Student: The target is a DUF1826 domain-containing protein from Nitrosomonadales: MGVAIQYQSLPLPEMEPSSELLRLIDIFKPETQVVIAKRNPDPVIDAYLTVVAHQMGGGFRHVLKAGSTVPHHLLPAHTGQEAFAADINQLVGVYVDLLDCPSVGLRLEVVNHAMCPRFHVDHVGIRLLCTYRGPATEWLEDAYADRGKLGPAPPGVPDENSGVILNPAGIHRAAPYAIVLLKGSQWQGNEGSGIIHRSPIVPSNMAPRVLLALDALW

The starting nanobody, numbered sequentially, is: QVQLQESGGGLVQAGGSLRLTCALSERALNMARLGWFRQPPGKEREFVASLGKIFKIAHYTDSVKGRFTISRDNAENTLYLQMNSLKTEDTAVYYCAAARPTPARRPEEYDYWGQGTQVTVSS

The predicted pose of the binder on its target:
């Protein structure tokens, strides 16, 4: 009688969260509108996206229940697909642990041409952004902004000429791969506030830009 | 294997305190959500508290807020439930449980369970 004992490798204990990651809890401070957790780029993901980003059209949207993983069929098959999926799933896990939301609206945006987006405030709660390819999100410190100049402007008027920027020293840009939490105007107690931010211009030689956005769904 | 074992239950007078301990295997310790549930006599198992893995944000059912504290000690592989200002309605079998990443507030959302420990609060 041969009873096969099924031997399973035990997983190694997970490392404690980095001090950079733990800073994300600061988003719950009433005065805090943005939190940045820096991360090192992943060369496997960089290589993957260099090959496949041109094949992704405008990207995709998907609703994930907490505990679910991104469907692999939404990502082009190529070396590095699993690394990219794993990083997206890690960011979803971080976001769910932070907000305790039952579902996450996931958007992967692929911007294939240069754009000049305007400074604005999102009508959301807390949003997570991560730019994997191309220039990352910019924000404007509230002290250096005229919120009265937000909103529609005539075609061809950039933010630099609209009056929204009182002092350009208040403009900051995230690093690629950084986790960016943005607090919007729909967060409890944040009406009339919310971080003023924009997508940067994407030079044609750096297109397409690849951006992950996560929103809690209640 | 994922294993959980509760201890520290017993008989306590109303207004007293008790600390429940849940011994965790390494796999249980690394689960995304750890929680405490209770089953009062003749009732279904109900949520008491949960603790997230990364940020350690605690969630509590309303009837225990301000009286109970969930915590973990990773060096000791242990989850705790500190119960203060106990009331007779806190009498129940208390279970620790672990879940994959989910806002797990219902028993069916938890994947792994301990065997339970009895807490009896006398008037």

Tutor: Every structure and effect described here comes from computational prediction, not measurement.

Student: Does the first trial, T102R in the binder's CDR3, damage the interface?

Tutor: No, binding likely holds. Threonine only grazes target A66 and G67, while arginine rests against G67. The pose shifts and binder P103 reaches target V96, but with no net benefit, so the starting design remains the current lead.

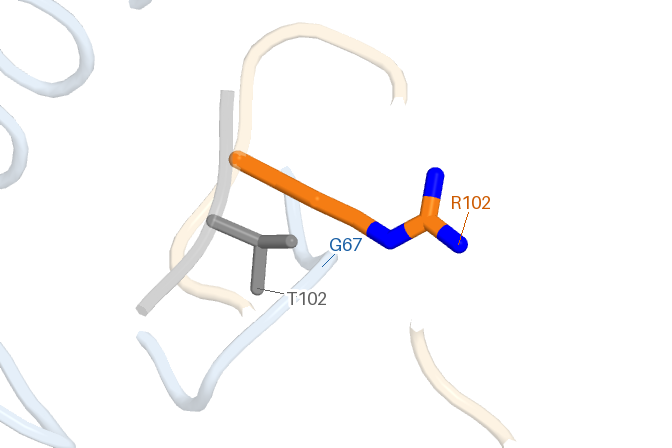
T102R near target G67, with the old binder overlaid on the new pose (old side chain gray, new orange, target blue). Throughout, dashed lines are the polar contacts of just the one model drawn; a bond that most other predictions lack is treated as absent in the text.

Student: How does R33K in CDR1 alter the interaction?

Tutor: It is predicted to enhance it, making this the current lead. Both positive side chains form a salt bridge with target D100, and binder T102 now settles against target A66. The shorter lysine may let the neighboring loop sit closer.

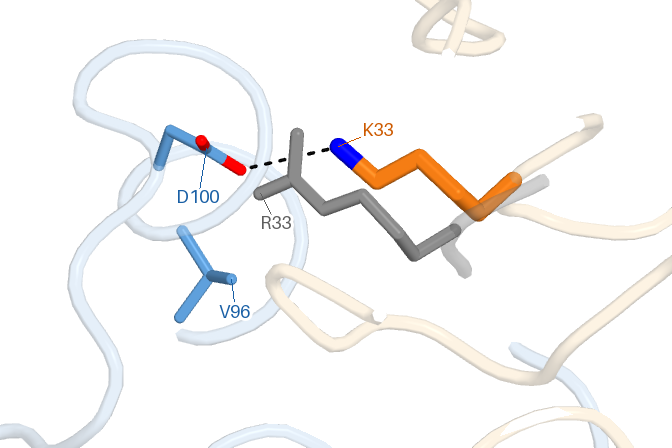
R33K beside target V96 and D100.

Student: Would I54Y, in CDR2, bind less well than the current lead?

Tutor: Yes, it is expected to. Tyrosine keeps isoleucine's contacts with target V94 and D97, including the backbone hydrogen bond, but trades P17 for G93 as the pose shifts. The ring may be too bulky to sit where isoleucine does.

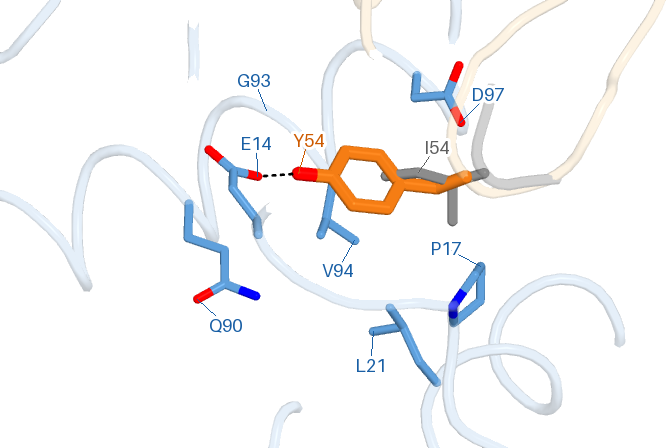
I54Y among target P17, G93, V94 and D97.

Student: Does F55L, next door, harm the interface?

Tutor: Yes, binding likely suffers greatly. Phenylalanine nestles among target L22, L24, I25, V94 and L98, a hydrophobic patch on helices, and its backbone hydrogen-bonds to D97. The variant cannot be placed reliably. Leucine is also hydrophobic, so the ring's size and shape probably matter.

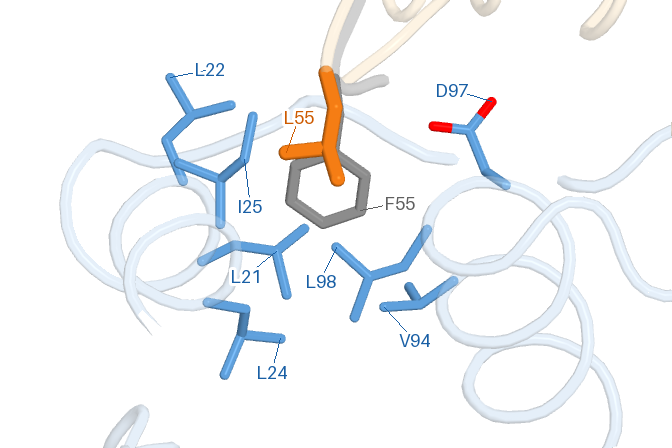
F55L overlaid on the earlier pose, near target L22, L24, I25 and L98.

Student: What do N30L in CDR1 and P101T in CDR3 do together?

Tutor: They improve predicted binding, and both join the current lead. Asparagine has no stable target contact, whereas leucine brushes target L12 and E14. Threonine lies against target G67, replacing proline's backbone hydrogen bond there. Binder T102 and P103 lose target A66, and P103 also loses D100. These contacts don't explain the gain, and neither mutation can be credited alone.

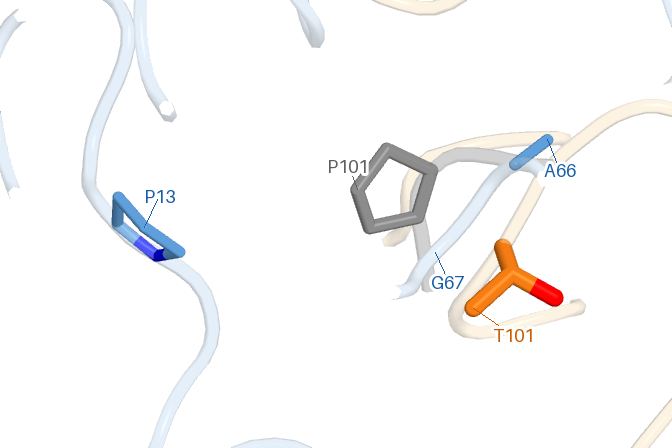
P101T near target P13, A66 and G67.

Student: Would P103R, in CDR3, weaken binding?

Tutor: Yes, the predicted loss is large. Proline sits against target loop residues C101 and P102. Arginine instead meets target A66 and V96 and hydrogen-bonds to the S68 backbone. The binder shifts, gaining some contacts elsewhere but losing the one between its T101 and target G67. Compact, rigid proline may hold CDR3 in a more suitable shape.

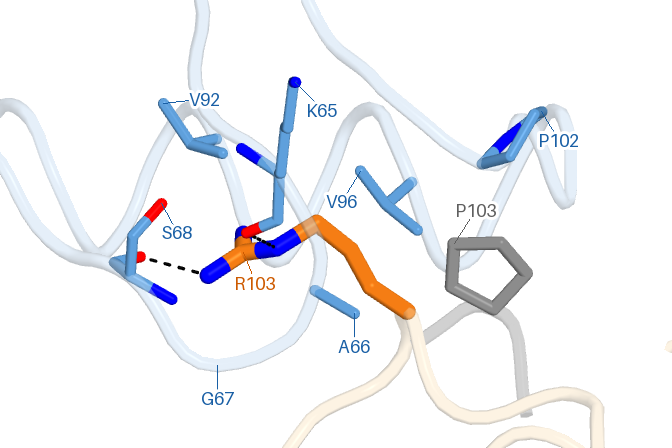
P103R near target A66, S68 and V96, with the old binder overlaid on the new pose.

Student: Is the interface damaged by G52R in CDR2 with A104S in CDR3?

Tutor: Yes, binding likely suffers badly. Glycine only skims target D97, while arginine hydrogen-bonds to the D97 and L98 backbones and lies against D97 and D100. However, binder H59 loses target D100, and binder T101 loses target G67. Position 104 makes no lasting contact either way. Arginine may crowd its neighbors, though this trial doesn't separate the mutations.

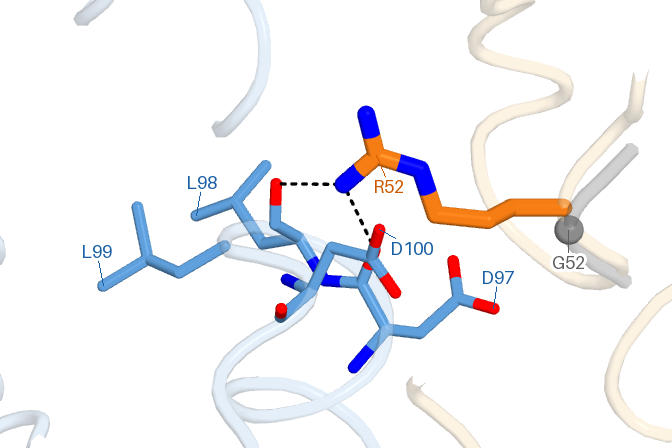
G52R beside target D97, L98 and D100.

Student: How does I54N change the interaction?

Tutor: It is predicted to diminish it sharply, and no dependable pose emerges. Isoleucine covers the nonpolar target residues P17 and V94, which polar asparagine probably suits poorly. Together with tyrosine, this suggests that both hydrophobicity and fit matter here.

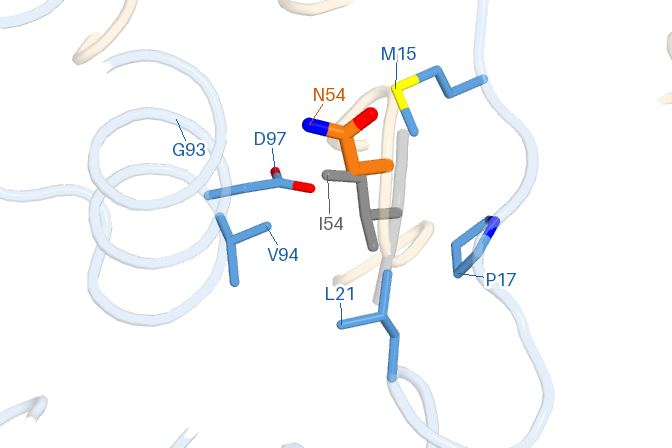
I54N among target P17, L21, V94 and D97.

Student: Would a variant with G52Q and T101E bind less well?

Tutor: Yes, far less well, by prediction. In the current lead, G52 lightly touches target D97 and T101 meets target G67, but the variant's placement is too uncertain to compare. Both trials that replace G52 fare badly, hinting at limited room, although each includes a second mutation.

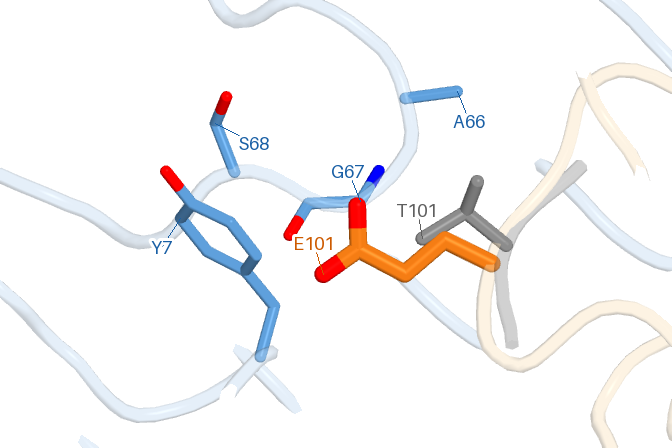
T101E overlaid on the earlier pose, near target A66, G67 and S68.

Student: Do K53R in CDR2 and T102V in CDR3 hurt the interface?

Tutor: No, binding likely stays about the same, and neither is kept. Binder position 53 moves its hydrogen bond from the backbone of target P13 to that of E14, while its own backbone still holds D97. Valine leans on target V96, which threonine only grazes. As with T102R, closer contact at 102 brings no evident gain.

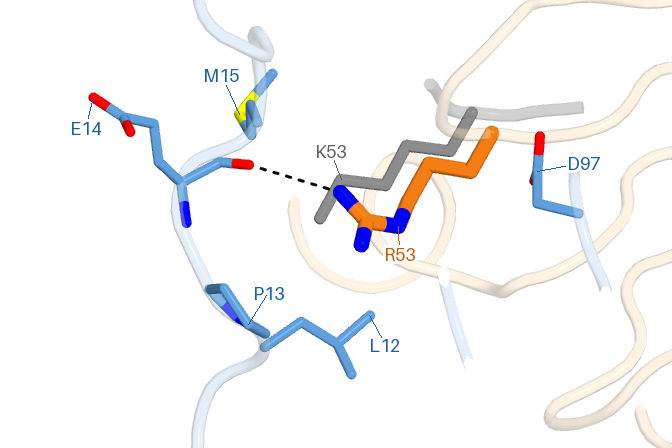
K53R near target P13, E14 and D97.

Student: What effect does I57W in CDR2 have?

Tutor: The modelled interaction is greatly diminished. Isoleucine fits against target I25 and L98, part of the patch that holds binder F55. Tryptophan yields no trustworthy pose, perhaps because its large ring cannot fit there.

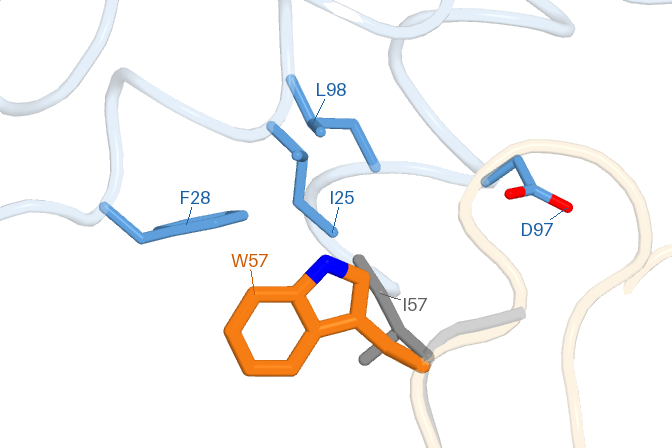
I57W overlaid on the earlier pose, near target I25, F28 and L98.

Student: Would I54L with P103Y bind less well than the current lead?

Tutor: Yes, predicted binding is far weaker. Leucine retains isoleucine's contacts and adds target L21, while tyrosine retains target C101 and P102 and adds D100. The contacts don't account for the drop. Losing proline's rigidity would fit the P103R result, but leucine's different branching could also contribute.

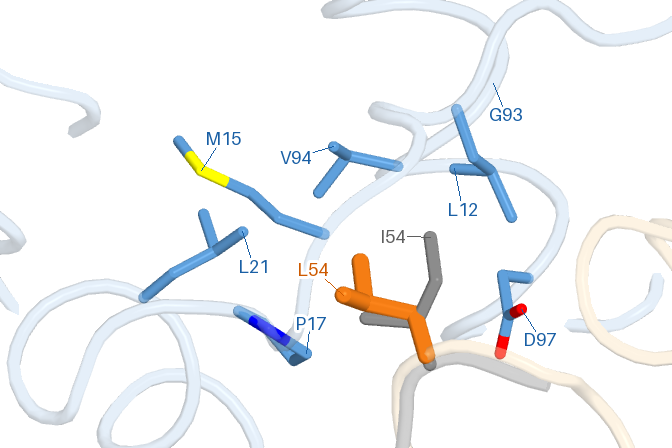
I54L among target P17, L21, V94 and D97.

Student: Does L34N in CDR1, paired with K53R, damage the interface?

Tutor: No, it likely benefits binding, and both enter the current lead. Position 34 has no consistent target contact before or after. Arginine rests on target P13, replacing lysine's hydrogen bond there, and keeps the backbone bond to D97. Binder L30 also gains P13, while binder T101 loses target G67. Since K53R makes little difference alongside T102V, L34N may help indirectly, but no trial isolates it.

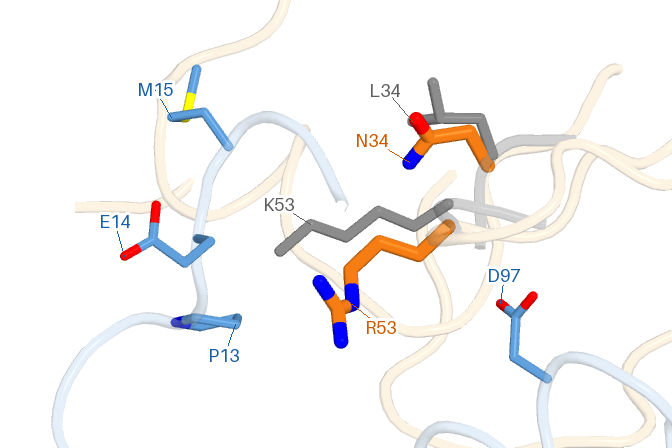
K53R and L34N, with target P13, E14, M15 and D97.

Student: How does I57H affect the interaction?

Tutor: It is expected to weaken it severely. Histidine keeps target I25 and L98, adds F28 and hydrogen-bonds to the L98 backbone, while binder H59 gains a hydrogen bond to target D100. Burying a polar ring may cost more than those additions repay. Taken with tryptophan, this suggests position 57 prefers a compact aliphatic side chain.

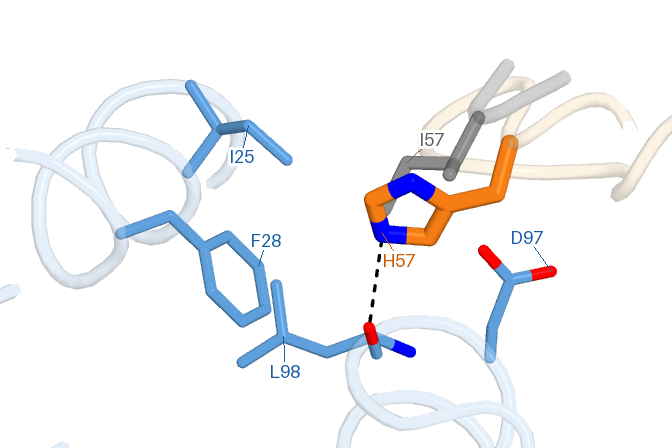
I57H beside target I25, F28 and L98.

Student: Which design is best overall?

Tutor: The one carrying N30L, R33K, L34N, K53R and P101T. It has a confidently modelled interface and is predicted to bind far better than the start: QVQLQESGGGLVQAGGSLRLTCALSERALLMAKNGWFRQPPGKEREFVASLGRIFKIAHYTDSVKGRFTISRDNAENTLYLQMNSLKTEDTAVYYCAAARTTPARRPEEYDYWGQGTQVTVSS

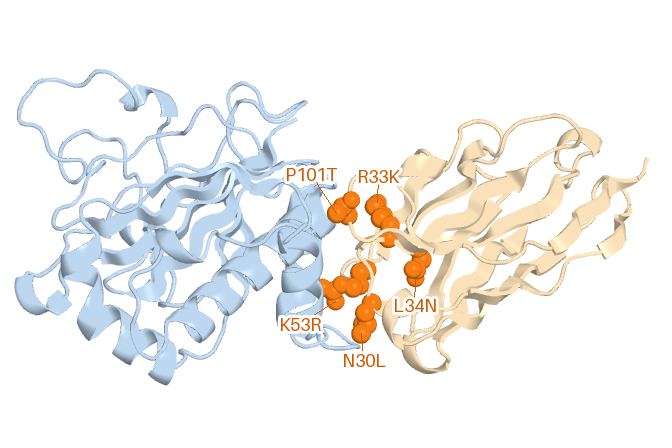
The final complex, with the target pale blue, the binder pale orange and side chains that differ from the start as orange spheres.

Student: What does this target want from a binder?

Tutor: The predictions favor a closely fitted hydrophobic CDR2: isoleucine at 54 against target P17 and V94, phenylalanine at 55 in the helical patch, and isoleucine at 57 against target I25 and L98. The backbone of binder residues 53 to 55 hydrogen-bonds to target D97.

Around that core, they favor positive charges at binder 33 and 105 for target D100, with lysine preferred at 33, and proline at 103 against target P102. In the best design, binder E26, L29, L30, R53 and framework N74 also engage the target loop spanning L12 to E16.

They argue against polar or bulky replacements at binder 54 and 57, shrinking F55, replacing P103 and, less certainly, enlarging G52. The predicted gains come from mutations around the hydrophobic core, and extra contacts alone are a poor guide to a better design.